# Side-chain changes in an antibody Fv against a DUF1828 protein

The target was a DUF1828 domain-containing protein from Chitinilyticum, possibly a single domain of it: MHNDIELIFSPLQQKYTENDQTVEVCIYRLPDSGWTLEVVDQYNNSTIFDGEFESDQDAFDLFLSEIREQGIESFIGLAPGVVVH

The starting Fv, numbered sequentially along each chain, was: VH: EVQLQESGPSLVKPSQTLSLTCSVTGDSKAIGMASWIRKFPGNKLEYMGYIRLLGRTQYHPSLKSRISITRDTSKNQHYLQLSSVTTEDTATYYCANFFQVYWGEGTLVTVSA VL: DIVLTQSPATLSVTPGDSVSLSCRASQSVRNRLHWYQQKSHESPRLLIKYASTLASGIPSRFSGSGSGTDFTLSINSVETEDFGMYFCQQHLSNPYTFGGGTKLEIK

Here is the predicted structure of the unmutated complex.
């Protein structure tokens, strides 16, 4: 799928699995911005961290810190298809 | 500083497609990603969905079959399309930046025969 | 869906009073709970993010507390410009949901 914005992706971007749950760790920037950390769960819910990181390693280190302190479950929301009511 | 402004028709007939435009000024992230929220009569707010810088979207499950959120960054615009509208889609429609710090003024859309 | 229940529905106060508004979630939203103000004929304005962090430009008389399922927005010494609607929103799980609102009105 073609993105109409030119993004610069970090080689640290990856899928991360713990306790049989997988998140997509997205680390990217625009040419004129710092790095953005976005964590996407298996249900396509996004956690986007406020602000920008000076380096891609700082973004990944924050992700690892959140995993250590809160567990991968902290990024996991409700499954798609749960109907209101 | 980010500024957003919604535009589009104020009246749409049932079964038609509601199409709205959000014009954005501000930083590069605000141009590339935004949210759409609507407020029904009676003050109920509904988060409809968003588009990310990566180009992926996330939609409210009840709207997923009828909604499309797109962008044209060369025009500094985001778009909402909601197909097969009914009178229950009558609401004030807002665009907001991704972190919902800045909201557009909102535009009332009435769905009526 | 995660349901957010706000109480009371209406709160009538005199300027200078201090008030607390409640938001309760049907399941834990951890700290992914935000508070918005909407005055008549205006767009919503972010007041509190992540349960307790004051948004930029918001007066310090506003504060937020709570985690998990029980959250409170406090206004210390209500001013005349504070009257309007207050909504909580969870941003943990799609669909992201809002509470039904609390109307803060002059007594």
């Amino acid at each position: 799928m073609h993105n109409d914005i030119e993004l610069i992706f970090s080689p640290l971007q990856q899928k991360y699995t713990e306790n049989d749950q997988t998140v997509e760790v997205c680390i990217y920037r625009l040419p004129d911005s710092g790095w953005t950390l976005e964590v996407v769960d298996q249900y396509n819910n996004s956690t986007i961290f406020d602000g920008e990181f000076e380096s891609d390693q700082d973004a990944f280190d924050l992700f690892l810190s959140e995993i250590r302190e809160q567990g991968i479950e902290s990024f996991i929301g409700l499954a798609p298809g749960v109907v209101v009511h | 500083e980010v500024q957003l402004q919604e535009s589009g028709p104020s009246l749409v007939k049932p079964s038609q497609t509601l199409s709205l435009t959000c014009s954005v000024t501000g930083d590069s992230k605000a141009i590339g990603m935004a949210s759409w929220i609507r407020k029904f009569p009676g003050n109920k707010l509904e988060y409809m969905g968003y588009i990310r810088l990566l180009g992926r979207t996330q939609y409210h499950p009840s709207l997923k079959s009828r909604i499309s959120i797109t962008r044209d960054t060369s025009k500094n615009q985001h778009y909402l399309q909601l197909s097969s509208v009914t009178t229950e889609d009558t609401a004030t429609y807002y665009c907001a930046n991704f972190f919902q710090v800045y909201w557009g003024e909102g535009t009332l859309v009435t769905v009526s025969a | 869906d995660i349901v957010l229940t706000q109480s009371p529905a209406t709160l009538s106060v005199t300027p200078g009073d201090s008030v607390s508004l409640s938001c309760r979630a049907s399941q834990s939203v951890r700290n992914r709970l935000h508070w918005y103000q909407q005055k008549s004929h205006e767009s919503p304005r972010l007041l509190i993010k992540y349960a307790s962090t004051l948004a930029s430009g918001i007066p310090s008389r506003f504060s937020g507390s709570g985690s998990g399922t029980d959250f409170t927005l406090s206004i210390n010494s209500v001013e005349t410009e504070d009257f309007g609607m207050y909504f909580c929103q969870q941003h943990l799980s799609n669909p992201y949901t809002f509470g039904g609102g609390t109307k803060l009105e002059i007594k």

All structures and binding effects described here were computed, and none was measured.

1. Following heavy-chain Gly32Leu and light-chain Tyr96Phe, the target was predicted to be bound less well than by the starting design. Gly32, in CDR-H1, had only grazed target Ile5, and Tyr96, in CDR-L3, had been just within reach of target Asn45 and Ser46. The changes added bulk at one site and removed a hydroxyl at the other. No reliable complex emerged, so the cause could not be traced, and the starting design was retained.

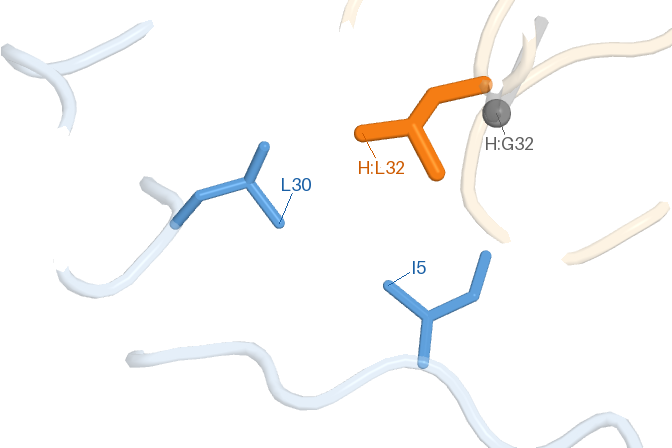
Heavy-chain Gly32Leu is shown near target Ile5 and Leu30, with the old side chain in gray, the new one in orange and target residues in blue. Throughout, dashed lines are the polar contacts of just the one model drawn; some don't hold up in repeat predictions, and the text doesn't count them.

2. Heavy-chain Gly32Leu and Arg52Thr were tried with light-chain Arg32Lys, and modelled binding rose. Leu32 rested against target Ile5 and Leu30, supplying a hydrophobic surface that glycine lacked. In CDR-H2, Arg52 had formed a salt bridge with target Glu38 and a hydrogen bond with Asn44; the smaller threonine instead lay against Glu38 and Ile48. Heavy-chain Tyr50 gained hydrogen bonds to the target backbone at Asn44 and Ser46, perhaps because there was now more room. In CDR-L1, Lys32 lost the arginine's hydrogen bond to target Thr47. No single change could be credited, and all three were carried forward.

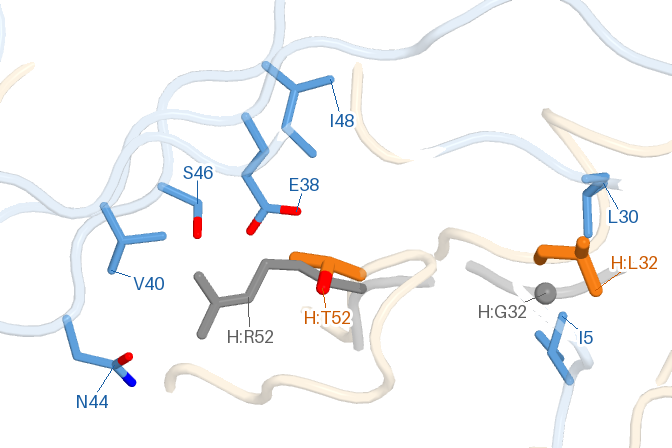
Heavy-chain Arg52Thr and Gly32Leu are shown with target Ile5, Leu30, Glu38, Asn44 and Ile48.

3. By the model's reckoning, the variant with heavy-chain Leu54Ser and Arg56Met and light-chain Leu92Phe was a far weaker binder than the best design so far. In CDR-H2, Leu54 had covered target Leu7, Phe9, Cys26 and Tyr28, while Arg56 had formed salt bridges with target Glu24 and Glu38. Leu92, in CDR-L3, had made only glancing contact. The new complex could not be placed with confidence. Serine is a poor match for a hydrophobic patch and methionine cannot pair with an acid, so either may have contributed. Design 2 was retained.

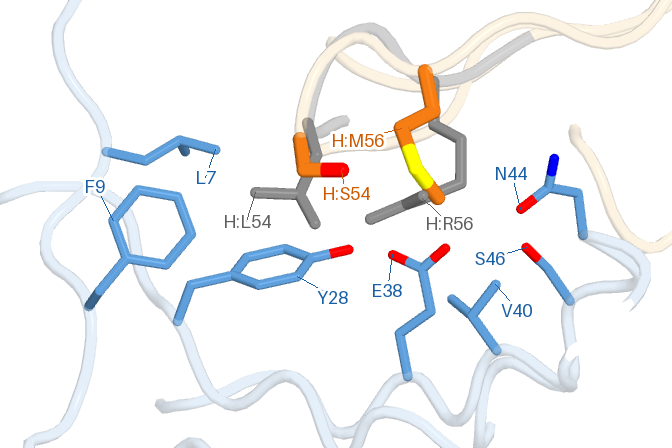
Heavy-chain Arg56Met and Leu54Ser are shown with target Leu7, Phe9, Tyr28 and Glu38.

4. With the best design so far as the baseline, heavy-chain Leu32Val and light-chain Ser93Leu lowered predicted affinity. Leu32 had reached target Ile5 and Leu30, and Ser93, in CDR-L3, had hydrogen-bonded to the backbone of target Leu78. Neither replacement kept a consistent contact, and the binder shifted on the target. Valine may have been too short, and leucine had no hydroxyl to offer the backbone. Both changes were dropped.

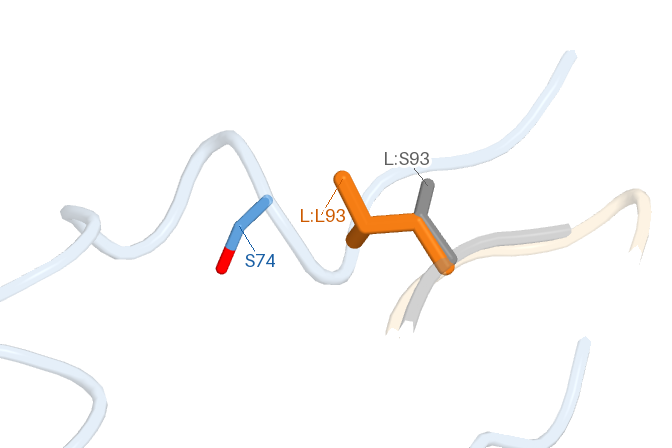
Light-chain Ser93Leu is shown near target Ser74, with the old binder superimposed on the new pose.

5. Once heavy-chain Leu54Ile and Gln58Asn were introduced, the computed interaction strengthened. Ile54 kept the leucine's contacts with target Leu7, Phe9, Cys26 and Tyr28 and also reached Glu38. Asn58, further along CDR-H2, kept the hydrogen bond to the backbone of target Asn44 but gave up the glutamine's bonds to Tyr43 and Asn45. Elsewhere, heavy-chain Thr73 bonded to the backbone of target Ile5. Both changes preserved side-chain chemistry while altering shape, which suggested a better fit despite the lost bonds. Both were carried forward.

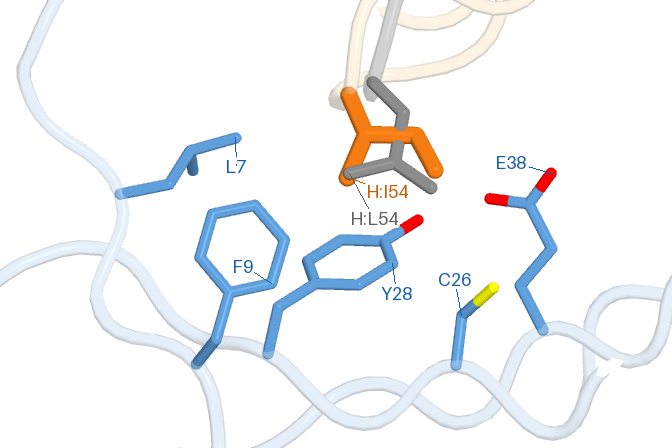
Heavy-chain Leu54Ile is shown with target Leu7, Phe9, Cys26, Tyr28 and Glu38.

6. Following heavy-chain Asn58Leu and Phe98Leu and light-chain Leu92Phe, the target was expected to be bound much less well than by the best design so far. Leu58 could not reproduce the asparagine's bond to the backbone of target Asn44. In CDR-H3, Leu98 still met target Ile48 but no longer Ser46, and Phe92 kept target Leu78 but lost Gly77. Heavy-chain Asp72 also came close to target Asp4, pairing like charges. These effects probably added up, and design 5 was retained.

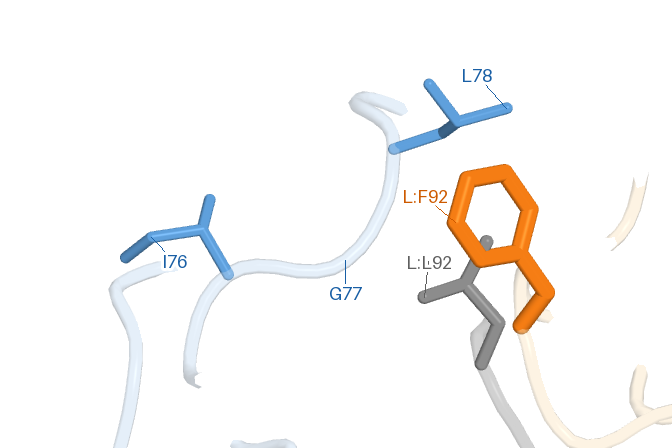
Light-chain Leu92Phe is shown with target Ile76, Gly77 and Leu78.

7. Heavy-chain Tyr50Trp and Phe98Ile were tried, and binding dropped in the model. Tyr50, in CDR-H2, had hydrogen-bonded to the target backbone at Asn44 and Ser46 and to the Ser46 side chain. Tryptophan still lay against Ser46 but made none of these bonds, presumably because its ring nitrogen could not stand in for the hydroxyl. Ile98, like leucine before it, reached only target Ile48. Neither change was kept.

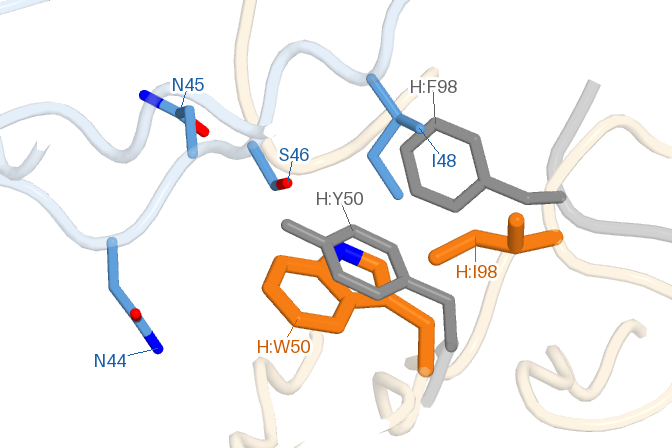
Heavy-chain Tyr50Trp and Phe98Ile are shown with target Asn44, Ser46 and Ile48.

8. The model judged the variant with heavy-chain Thr52Ile and Arg56Lys a much weaker binder than the best design so far. Thr52 had been hydrogen-bonded to target Glu38, whereas isoleucine, with no hydroxyl, contacted only Ile48. Arg56 had paired with target Glu24 and leaned against Val40; lysine turned instead to Glu38 and Ser46. A positive charge at position 56 was thus not enough to preserve binding in this pair, although the new hydrophobic group near Glu38 could equally have been responsible. Both changes were dropped.

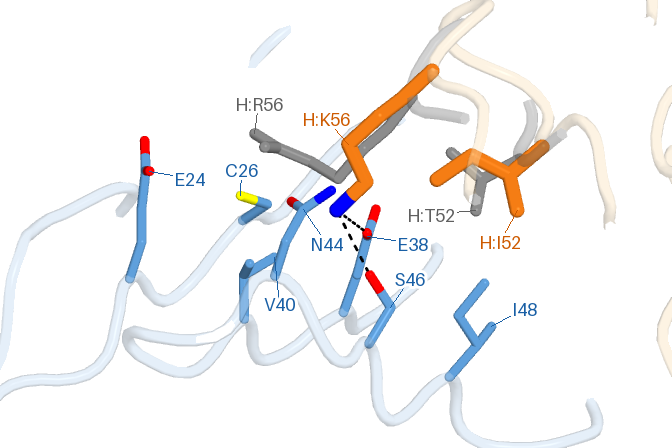
Heavy-chain Arg56Lys and Thr52Ile are shown with target Glu24, Glu38, Val40, Ser46 and Ile48.

9. Relative to the best design so far, heavy-chain Lys29Tyr and light-chain Ser93Arg lowered computed affinity. Lys29, in CDR-H1, had only skimmed target Ser33 and Glu52. Tyrosine lay against Glu52 and hydrogen-bonded to target Thr36 and the Gly34 backbone, while Arg93 added target Gly77 to the serine's contact with Leu78. The local contacts therefore did not explain the result. Losses elsewhere, including the bond from heavy-chain Thr52 to target Glu38, may have offset them. Design 5 was retained.

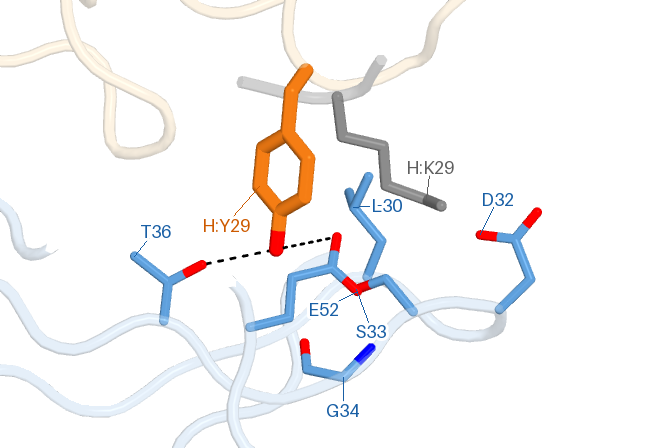
Heavy-chain Lys29Tyr is shown with target Ser33, Gly34, Thr36 and Glu52.

10. Once heavy-chain Phe98Gln was introduced, the predicted interaction weakened. The phenyl ring had rested against target Ser46 and Ile48, whereas glutamine found no lasting partner. Because this change came alone, it showed that the position mattered. A flexible, polar side chain was probably a poor cover for the hydrophobic Ile48, and Phe98 was kept.

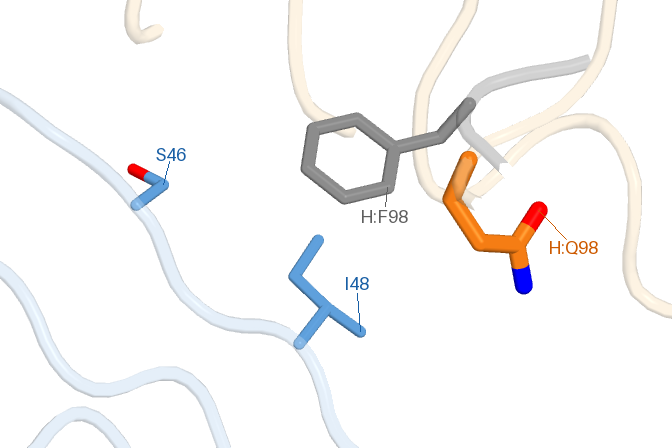
Heavy-chain Phe98Gln is shown with target Ser46 and Ile48.

11. Following heavy-chain Thr52Arg, Ile54Leu and Asn58Arg, the target was predicted to be bound far less well than by the best design so far. Thr52 had contacted target Glu38 and Ile48, Ile54 the patch around target Phe9, and Asn58 the backbone of target Asn44. No dependable pose was obtained. Arg52 and Leu54 had both been accommodated in the starting design, so Arg58, or the crowding of arginines at 52, 56 and 58, was a plausible but untested cause. None of the changes was kept.

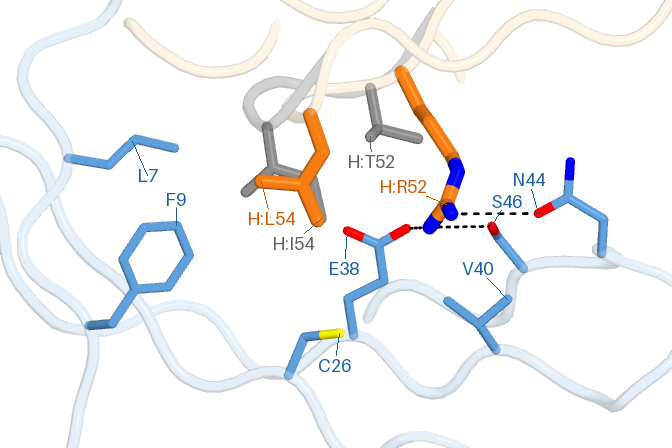
Heavy-chain Thr52Arg and Ile54Leu are shown with target Leu7, Phe9, Glu38 and Asn44.

12. Light-chain Arg30Phe was tried, and binding rose according to the model. Arg30, in CDR-L1, had hydrogen-bonded to the target backbone at Glu73 and Ile76. Phenylalanine instead lay against Glu73 and Ser74, on a target helix. New hydrogen bonds joined heavy-chain Arg56 to target Asn44 and the backbone of light-chain Asn94 to target Asn45, although the bond from heavy-chain Thr52 to target Glu38 was lost. A rigid ring may have suited this surface better than a flexible, charged side chain that is costly to strip of water. The change was carried forward.

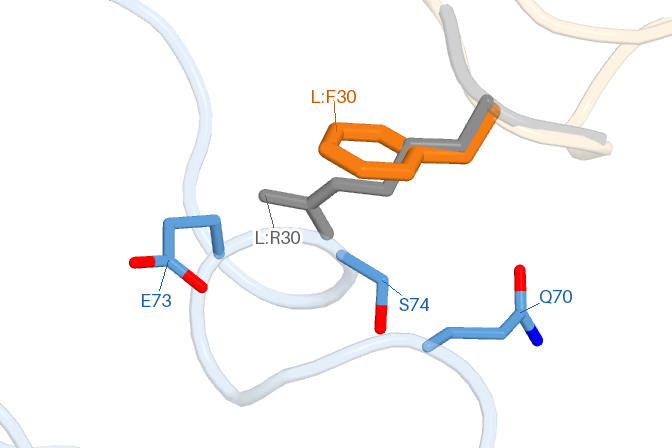
Light-chain Arg30Phe is shown with target Gln70, Glu73 and Ser74, with the old binder superimposed on the new pose.

13. By the model's estimate, the variant with heavy-chain Phe99Pro and light-chain Asn31Pro and Ser93Pro was a far weaker binder than the best design so far. Phe99, in CDR-H3, had covered target Ile48 and Asp50, but proline scarcely reached Ile48. Position 31, in CDR-L1, stayed marginal to target Gln70. Pro93 contacted target Asn45 and Gly77 but lost the bond to the Leu78 backbone, and neighbouring Asn94 lost its bond to Asn45. Proline restricts the backbone and lacks an amide hydrogen, so altered loop shapes may have compounded the loss of the ring. Design 12 was retained.

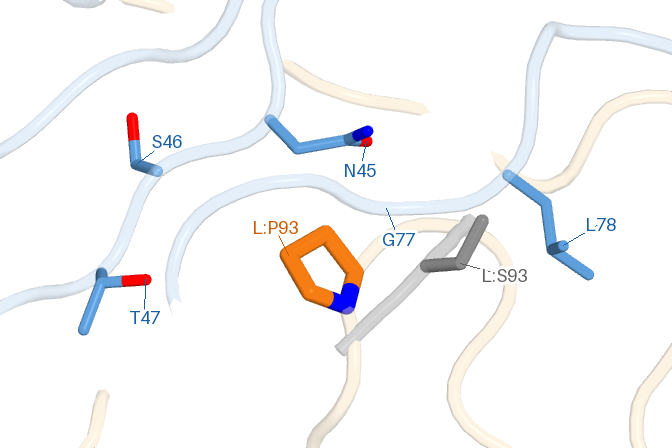
Light-chain Ser93Pro is shown with target Asn45, Gly77 and Leu78.

14. With the best design so far as the baseline, light-chain Gln27Trp and Asn31Lys raised predicted affinity. In CDR-L1, Gln27 had contacted target Leu78, and the broad tryptophan ring spanned both Leu78 and Val84. The target's C-terminal tail also engaged light-chain Asp1 and Ser26, which hydrogen-bonded to the Val84 backbone. Lys31, like the asparagine, only brushed target Gln70. The contacts pointed to the tryptophan as the likelier contributor, but it was not tested alone. Both changes were carried forward.

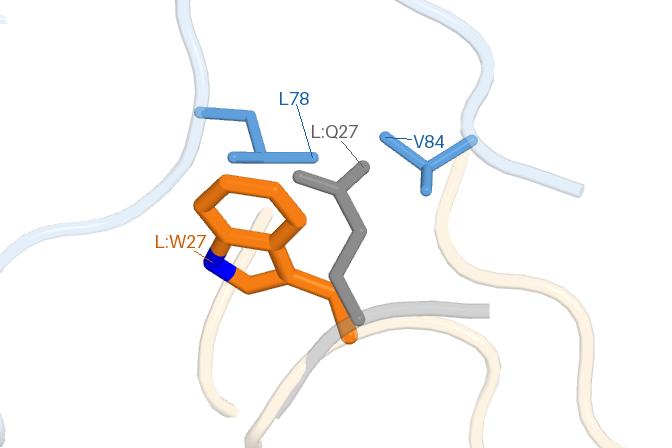
Light-chain Gln27Trp is shown with target Leu78 and Val84.

15. Once heavy-chain Tyr50Leu and light-chain Ser93Ala and Asn94Ser were introduced, the modelled interaction weakened. Leu50 had no steady contact, forfeiting the tyrosine's bonds to the target backbone at Asn44 and Ser46. Ala93 touched target Gly77 and Leu78 but could not hydrogen-bond as serine had. Ser94 kept the bond to target Asn45, which was made through the binder's backbone and so could survive a side-chain swap. The changes at 50 and 93 were the likelier causes, and design 14 was retained.

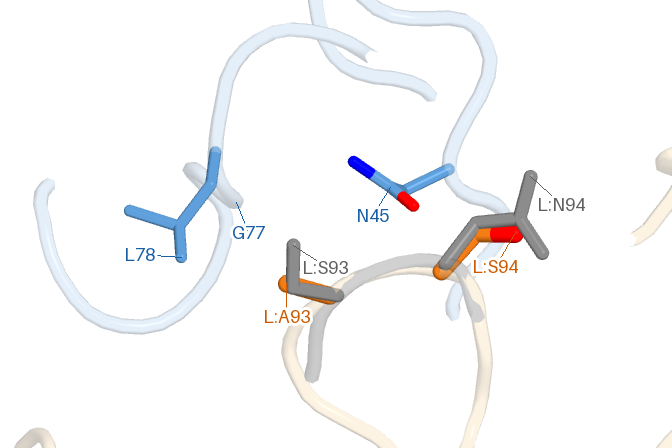
Light-chain Ser93Ala and Asn94Ser are shown with target Asn45, Gly77 and Leu78.

16. Following light-chain Tyr96Val, the target was expected to be bound about as well as by the best design so far. The tyrosine's hydrogen bond to target Asn45 disappeared, and valine made no regular contact. That bond was apparently dispensable, or was offset by new packing of heavy-chain Thr52 against target Glu38 and light-chain Leu92 against target Phe75. The result also cautioned against blaming design 1 simply on the missing hydroxyl. With no clear gain, Tyr96 was kept.

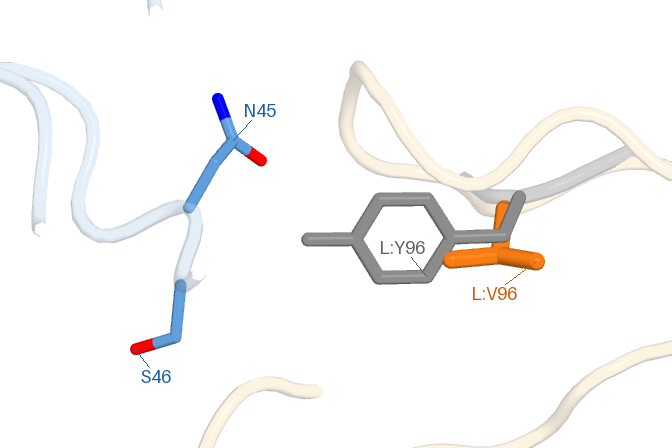
Light-chain Tyr96Val is shown with target Asn45 and Ser46.

17. Heavy-chain Lys29Gly and Phe98Trp were tried with light-chain Tyr96Asn, and computed binding dropped. Lys29 had by now settled against target Leu30 and Glu52, and glycine lost those contacts. Trp98 kept target Ile48 and added Ser46, while Asn96 lost the bond to target Asn45. Since design 16 had tolerated losing that bond, the missing lysine or the bulkier ring seemed more likely to have mattered. All three changes were dropped.

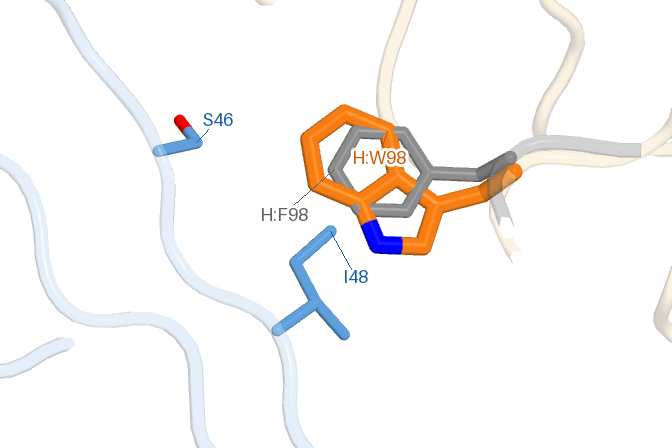
Heavy-chain Phe98Trp is shown with target Ser46 and Ile48.

18. By the model's reckoning, the light-chain Leu92Trp variant was about as good a binder as the best design so far. Leucine had only skirted the target stretch from Glu73 to Gly77. Tryptophan hydrogen-bonded to the target backbone at Glu73 and Ser74 and lay against Ser74, Ile76, Gly77 and Leu78. However, light-chain Asp1 and Ser26 lost their hold on the target's tail, so gains and losses may have cancelled. Leu92 was kept.

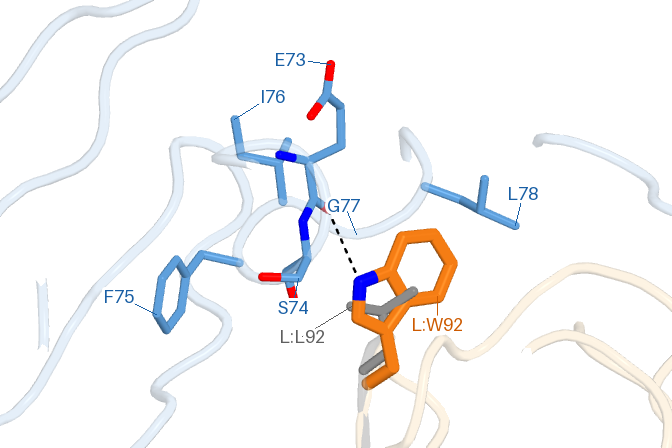
Light-chain Leu92Trp is shown with target Glu73, Ser74, Ile76, Gly77 and Leu78.

Design 14 was the best overall, with a confidently modelled interface and far better predicted binding than the start. It carried heavy-chain Gly32Leu, Arg52Thr, Leu54Ile and Gln58Asn, and light-chain Gln27Trp, Arg30Phe, Asn31Lys and Arg32Lys.

Its sequence was: VH: EVQLQESGPSLVKPSQTLSLTCSVTGDSKAILMASWIRKFPGNKLEYMGYITLIGRTNYHPSLKSRISITRDTSKNQHYLQLSSVTTEDTATYYCANFFQVYWGEGTLVTVSA VL: DIVLTQSPATLSVTPGDSVSLSCRASWSVFKKLHWYQQKSHESPRLLIKYASTLASGIPSRFSGSGSGTDFTLSINSVETEDFGMYFCQQHLSNPYTFGGGTKLEIK

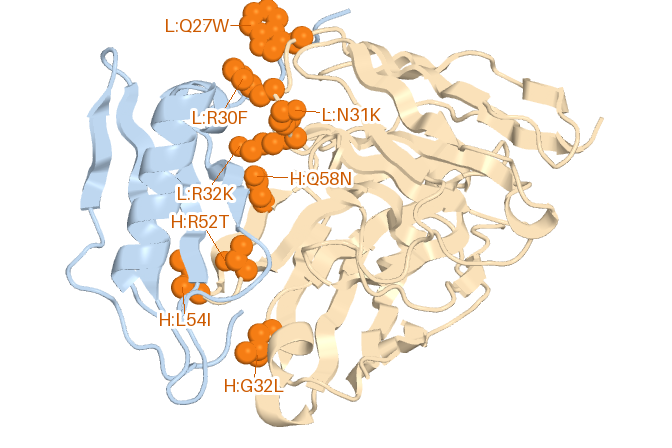
The whole final complex is shown with the target in pale blue, the binder in pale orange and the side chains that differ from the start as orange spheres.

The predictions favored hydrophobic cover for the target's nonpolar patches: heavy-chain Leu32 against target Ile5, heavy-chain Leu53 and Ile54 over target Leu7, Phe9 and Tyr28, and heavy-chain Phe98 and Phe99 over target Ile48. On the light chain they favored aromatic rings, with Phe30 against the target helix at Glu73 and Ser74, and Trp27 across target Leu78 and Val84. Only the preferences for phenylalanine at heavy-chain 98 and light-chain 30 were shown by single changes.

The favored polar groups were heavy-chain Tyr50 and Asn58 for the target backbone at Asn44 to Ser46, a small threonine at heavy-chain 52, heavy-chain Arg56 near target Glu38, and light-chain Ser93 for the target backbone at Leu78. Light-chain 92 and 96 each tolerated a very different side chain. The predictions argued against a polar residue at heavy-chain 98 and, from combined changes only, against shrinking the hydrophobic contacts, removing the side chains that bonded to the target backbone, adding arginines to CDR-H2 or placing prolines in the contact loops.